# Mutating a minibinder against a DUF4840 domain-containing protein

The target was a DUF4840 domain-containing protein from Bacteroidota.

Target sequence: MKKILVLNLVLFIFLTACKKDDDTPITINTTLSATEQFNLFPTSDTGTSSFTKSFDIDLSNADTQAYINQIESIDITAITYKLSDFSGDITGTISGSIMYNDMLLTTFEDLVVSEAAADGTVFEIITPETFSAIEESLNTSENATITIDFTAENPNDMMNFNITLGINVSIVTNTI

Starting binder: HEYEEEYEEEYERFRRLFQIIYEAMFNLLQAIFKAFGISPAERIRIRELFEDFFRDLFRIVRRERFPGLLQ

Computed backbone of the complex, before any changes:
């Protein structure tokens, strides 16, 4: 009786010690993104318009969806924005900031929307001190919300464009 | 000089109101697409009609109410 119980206890300890998962982690390098469309009605020659838009950026995409429940770490390598799909007032400009909660990510001043969209410029946001908060939001909520605030000057016509925010991430999975 | 400032202020109030209404209607349109499961092809088609309608309406009202702004 007692010798059998000790053997079972040793076997149980042995089994728990062998539960360590020996699978090799997979690293996924991808961009998490969201795109918002803007259709701005003409300003006067001296007037500006003001916009605030929230971008909900999901952790899940084509590269990550199979591994969502296996993510061990998320490291942001860069945050980007770009303009695309421009039409309208070729002289139109925007000035403003990109924020995560109350943290300033970047500013832009007198950005010529037509040129930035035509050139396909990818602007990099270099504020690594903010990345840990965004990483935590991605880990806990599988989402991060980034806000753009800007004023526009487009007196000659409509100004239509898209803004795409991107979070470049290196994701380490924890295989079963 | 003062007349120009009041005229421009009235235009800016009109433009801001129109922009707010447009954005509210755009958000409503997106919610309808989601609630009724509108296909991607139909979403594109309906959005184009929506955008064209508001662009054309804005241009008509601006021309009639604010002819001095030349836009």
């Amino acid at each position: 009786m007692k010798k059998i119980l000790v053997l079972n206890l040793v076997l149980f300890i042995f089994l728990t010690a062998c539960k360590k998962d020996d699978d090799t982690p997979i690293t996924i390098n991808t961009t998490l993104s969201a795109t918002e469309q803007f259709n701005l009605f003409p300003t006067s020659d001296t007037g500006t318009s003001s916009f605030t838009k929230s971008f909900d950026i999901d952790l899940s995409n084509a590269d990550t969806q199979a591994y969502i429940n296996q993510i061990e770490s998320i490291d942001i390598t860069a945050i980007t924005y770009k303009l695309s799909d421009f039409s309208g007032d070729i002289t139109g400009t925007i000035s403003g900031s990109i924020m995560y909660n109350d943290m300033l990510l970047t500013t832009f001043e007198d950005l010529v929307v037509s040129e930035a969209a035509a050139d396909g410029t990818v602007f990099e946001i270099i504020t690594p001190e903010t990345f840990s908060a965004i990483e935590e939001s991605l880990n806990t909520s599988e989402n991060a919300t980034i806000t753009i605030d800007f004023t526009a000057e487009n007196p000659n016509d409509m100004m239509n464009f898209n803004i795409t925010l991107g979070i470049n991430v290196s994701i380490v999975t924890n295989t079963i | 000089h003062e007349y120009e400032e009041e005229y421009e202020e009235e235009y800016e109030r009109f433009r801001r109101l129109f922009q707010i209404i447009y954005e509210a209607m755009f958000n409503l349109l997106q919610a309808i697409f989601k609630a009724f499961g509108i296909s991607p092809a139909e979403r594109i088609r309906i959005r184009e009609l929506f955008e064209d309608f508001f662009r054309d309406l804005f241009r008509i009202v601006r021309r009639e109410r604010f002819p001095g702004l030349l836009q």

Every structure and outcome here was predicted by computation, and none came from a binding measurement.

## 1. R16E

R16, on the binder's first helix, had no consistent contact with the target. Reversing its charge was predicted to be beneficial, and the mutant became the incumbent. E16 formed no lasting contact either, so the contacts did not explain the gain.

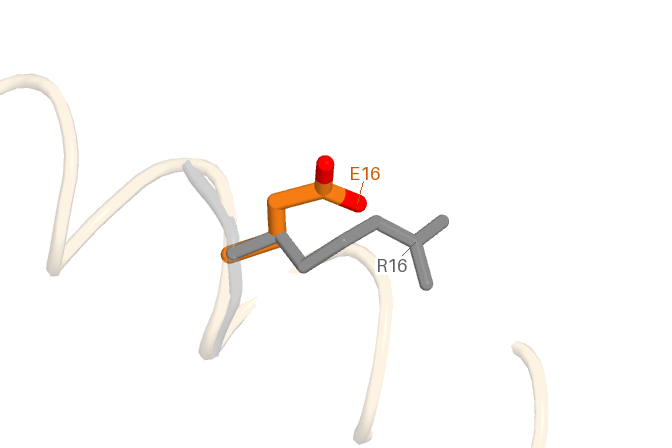
R16E, with the old side chain in gray and the new in orange; target residues, blue in close-ups, are too distant to appear here. Dashes in these pictures mark polar contacts in a single prediction; a bond that most other predictions lack is treated as absent in the text.

## 2. E12Q/E51R

Binder E12 lay against target S44 and hydrogen-bonded to its side chain and backbone, while E51, on the second helix, hydrogen-bonded to target Q37. The mutant was far inferior by the score and was discarded. It could not be placed reliably on the target. Disruption of these polar contacts was a plausible cause, but the two mutations' shares were unresolved.

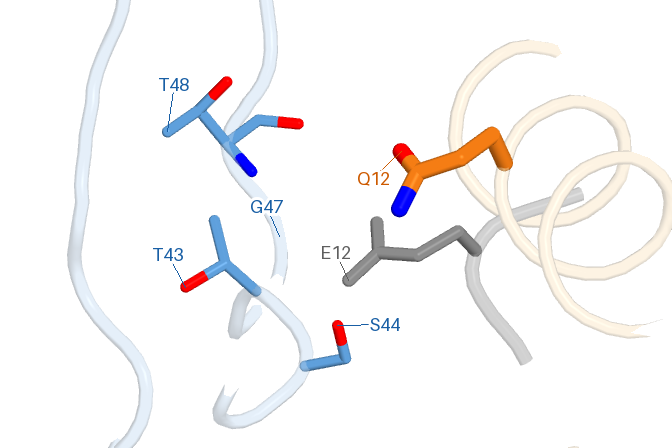
E12Q beside target T43, S44, G47 and T48.

## 3. Q19S

From the first helix, Q19 hydrogen-bonded to the backbone of target N39 and F41 and rested against target F41 and F51. By the model, the serine mutant was much less likely to bind, and the incumbent stayed. No dependable binding geometry emerged. Serine was probably too short to reach the backbone while also covering the aromatic rings.

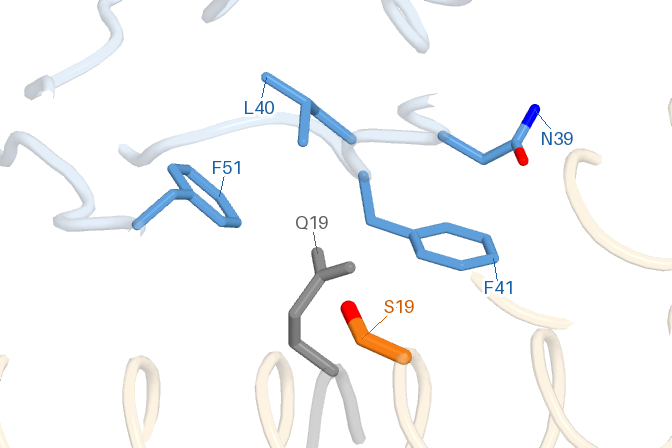
Q19S with target N39, L40, F41 and F51.

## 4. R15N

R15, a helical turn from binder Q19, lay across target F41, P42 and S49. Asparagine was predicted to be strongly deleterious and was not kept. The binder's position became uncertain, perhaps because so short a side chain could not span the gap to the target loop.

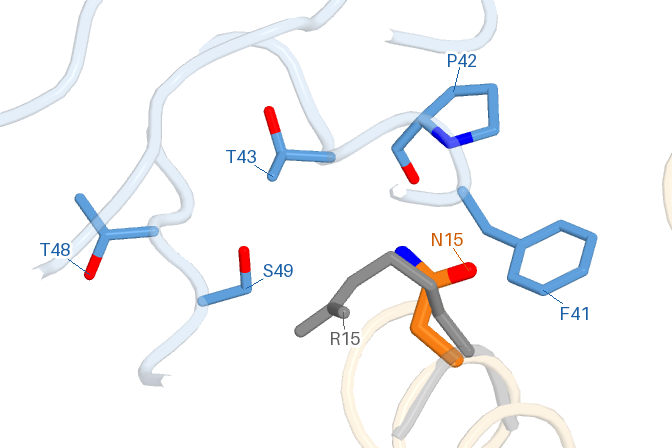
R15N, overlaid on the incumbent's pose, with target F41, P42, T43, T48 and S49.

## 5. E12Q

This mutation alone replaced the acid that hydrogen-bonded to target S44 with an amide of similar size. The modelled interface deteriorated, and the incumbent was retained. Q12 only grazed target G47 and T48. Binder E8 lost its packing against target S44 and a hydrogen bond to target T46, although binder F54 gained contact with target F41. In this sequence background, the first helix seemed to sit less snugly along the loop.

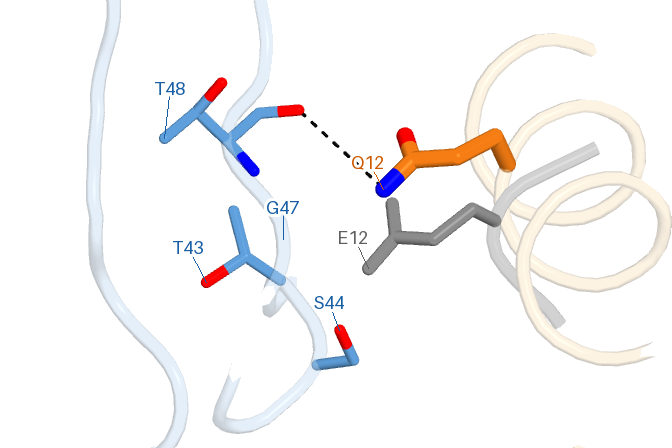
E12Q near target T43, S44, G47 and T48.

## 6. Q19S/R59L

Binder Q19 held the backbone of target N39 and F41, and R59, on the second helix, formed a salt bridge with target D157. The score put this mutant far below the incumbent. S19 merely brushed target F41, as L59 did target P42. Binder R55 took over the salt bridge, but target S44 lost its packing with binder E8 and its backbone hydrogen bond with binder E12. Since Q19S had been very damaging alone, the cost of R59L was unclear.

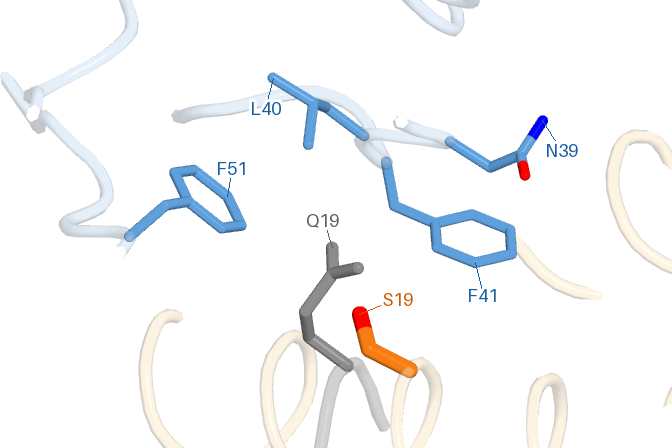
Q19S alongside target N39, L40, F41 and F51.

## 7. R15L/Q71E

R15 covered target F41, P42 and S49, whereas the binder's C-terminal Q71 only skimmed target P155, N156 and D157. Together the mutations were predicted to be highly deleterious, and both were dropped. The model found no trustworthy placement. Leucine may have lacked the reach or polarity to suit this loop, though the new charge of E71 near target D157 could also have contributed.

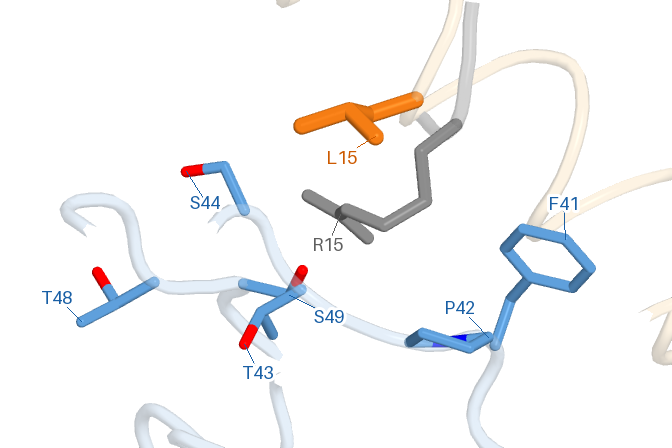
R15L with target F41 through S44, T48 and S49.

## 8. Y22H/R47K

Y22, on the first helix, hydrogen-bonded to target N39 and leaned on both N39 and F41; R47, on the second, lightly touched target Q37. This mutant was inferior by the score and was set aside. H22 preserved the packing but not the hydrogen bond, and K47 had no regular partner. Contacts from binder E8 to target S44 and binder E51 to target Q37 were lost, while binder F54 met target F41 and binder Q71 hydrogen-bonded to target D45. The missing tyrosine hydroxyl was a possible cause, though it was not tested separately.

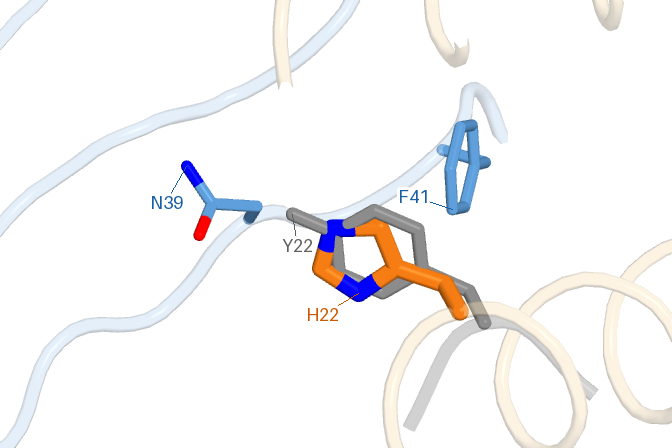
Y22H next to target N39 and F41.

## 9. R15Q/I60Y

Binder R15 rested on target F41, P42 and S49, while I60, on the second helix, had no persistent target contact. The modelled interface improved, and both mutations joined R16E in the incumbent. Q15 stayed against target F41 and added hydrogen bonds to its backbone and to target S49. Y60 remained off the interface, and binder E12 lost its bond to the target S44 backbone. Glutamine plausibly supplied the reach that asparagine lacked and the polar tip that leucine lacked, although a contribution from I60Y could not be excluded.

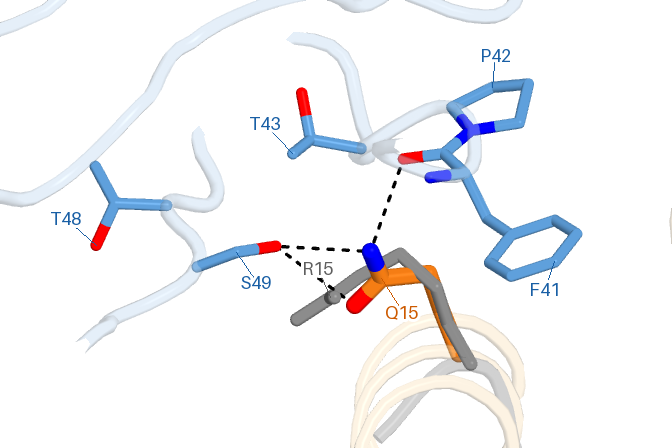
R15Q among target F41, P42, T43, T48 and S49.

## 10. E12Q/F66L

In the new incumbent, E12 still touched and hydrogen-bonded to target S44; F66, in the binder's tail, made no sustained contact. The model rated the mutant far less likely to bind, so neither mutation was adopted. Q12 bonded to the backbone of target T48 instead, binder E8 lost its packing against target S44, and L66 found no partner. A looser hold on S44 may have mattered, but it could not be assigned to either mutation.

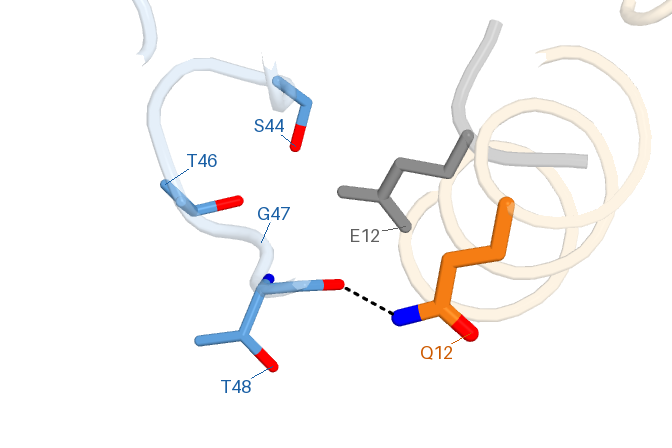
E12Q with target S44, T46, G47 and T48.

## 11. Q19S/E51R

Binder Q19 engaged target N39, F41 and F51, while binder E51 hydrogen-bonded to target Q37 and lay against N39. The modelled interface deteriorated sharply, leaving the incumbent in place. No reliable complex was obtained. Shortening residue 19 had done this before and was probably sufficient, so little was learned about E51R.

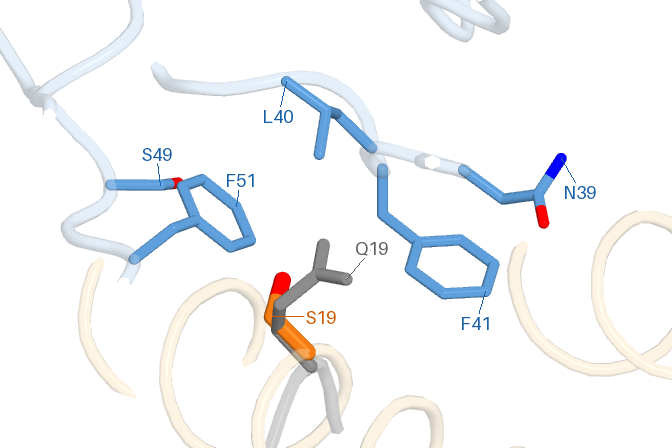
Q19S, superimposed on the incumbent's pose, with target N39, L40, F41, S49 and F51.

## 12. F58Y

F58, on the second helix, pressed its ring against target F41 and P42. Adding a hydroxyl was predicted to be severely deleterious, and phenylalanine was kept. The mutant's orientation on the target was poorly defined. This nonpolar contact may have offered neither room nor a hydrogen-bond partner for the hydroxyl, which is costly to remove from water.

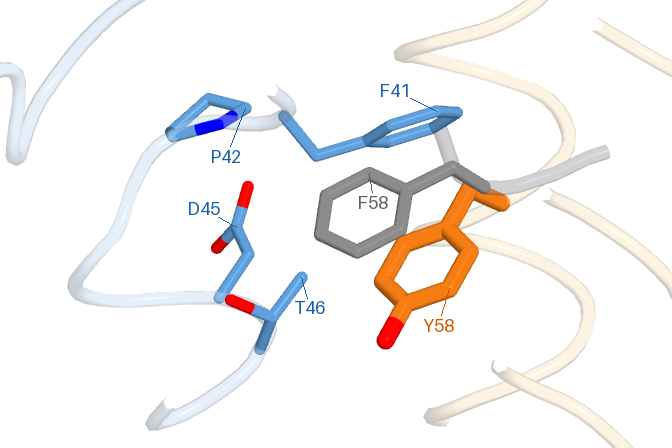
F58Y beside target F41, P42, D45 and T46.

## 13. E12Q/E51R

This pair was applied to the incumbent carrying R15Q/I60Y, in which E12 hydrogen-bonded to target S44 and E51 contacted target Q37 and N39. By the score it was again greatly inferior, and it was rejected. The complex was too uncertain for contacts to be read. A longer, positive side chain at binder position 51 may have fitted the target strand poorly, but E51R was not isolated.

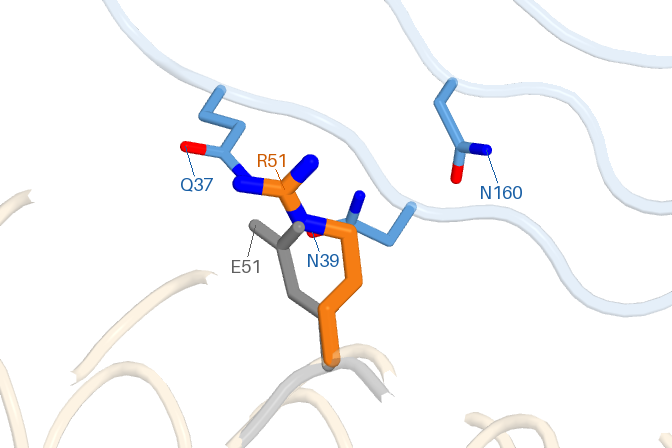
E51R, laid onto the incumbent's pose, with target Q37, N39 and N160.

## 14. Y22I/E51Q

Both original residues touched target N39, with Y22 also covering target F41 and E51 bonding to target Q37. Binding became much less likely, by the model, and the incumbent stood. No convincing arrangement was predicted. Isoleucine offered neither a ring nor a hydroxyl, which might explain a larger loss than in the mutant with H22, though E51Q confounded the comparison.

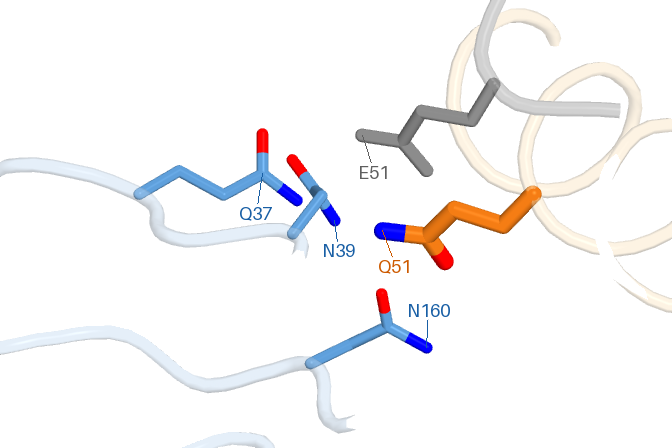
E51Q near target Q37, N39 and N160.

## 15. H1N/E12Q

The binder's N-terminal H1 had no stable target contact, and E12 sat against target S44 and hydrogen-bonded to it. The mutant was superior by the score and became the incumbent. N1 stayed unengaged. Q12 kept the S44 contacts, added hydrogen bonds to the backbone of target S44 and T48, and nestled against target G47. Binder Q15 also reached target T43, and binder N27 hydrogen-bonded to target K53.

An amide can both donate and accept hydrogen bonds, which may have suited the loop in this pose. Yet every earlier mutant containing E12Q had been inferior, and the contacts did not explain why this combination differed.

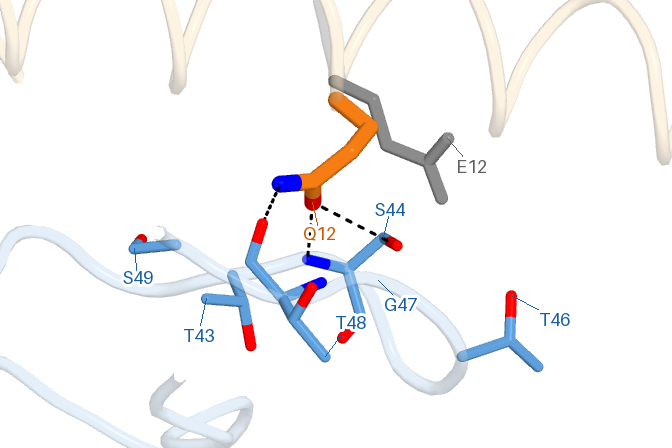
E12Q with target T43, S44 and T46 through S49.

## The final design and what the target favored

The best design was mutant 15, which carried H1N/E12Q/R15Q/R16E/I60Y and was far superior to the starting binder by the score.

Final binder: NEYEEEYEEEYQRFQELFQIIYEAMFNLLQAIFKAFGISPAERIRIRELFEDFFRDLFRYVRRERFPGLLQ

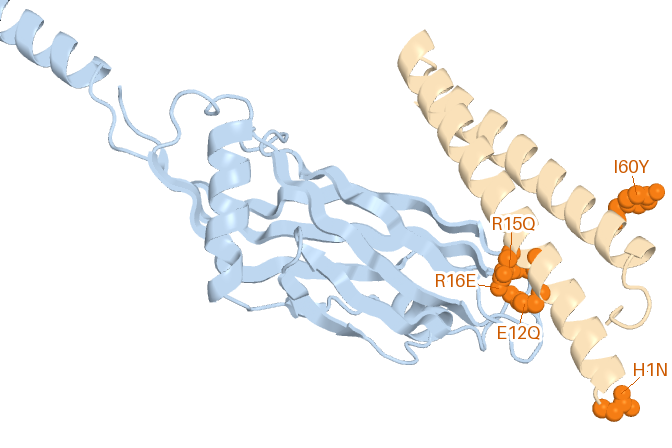
The final complex, with the target in pale blue, the binder in pale orange and side chains that differ from the start as orange spheres.

The predictions favored a binder that surrounded target F41 and hydrogen-bonded along the adjoining strand and loop. Binder F18, Y22 and F58 supplied aromatic packing, with phenylalanine preferred to tyrosine at 58 and Y22 also bonding to target N39. Binder positions 15 and 19 were best served by glutamine, apparently long and polar enough to touch the F41 ring and bond to the target backbone.

Binder E8, Y11 and Q12 held the target loop around S44, although glutamine at 12 was favored only in the final combination. At the edges, binder E51, R59 and N27 paired with target Q37, D157 and K53, respectively.

The predictions argued most clearly against short side chains at 15 and 19 and a hydroxyl at 58. Leucine at 15 and replacements of Y22, E51 or R59 were also disfavored, but only as parts of double mutants.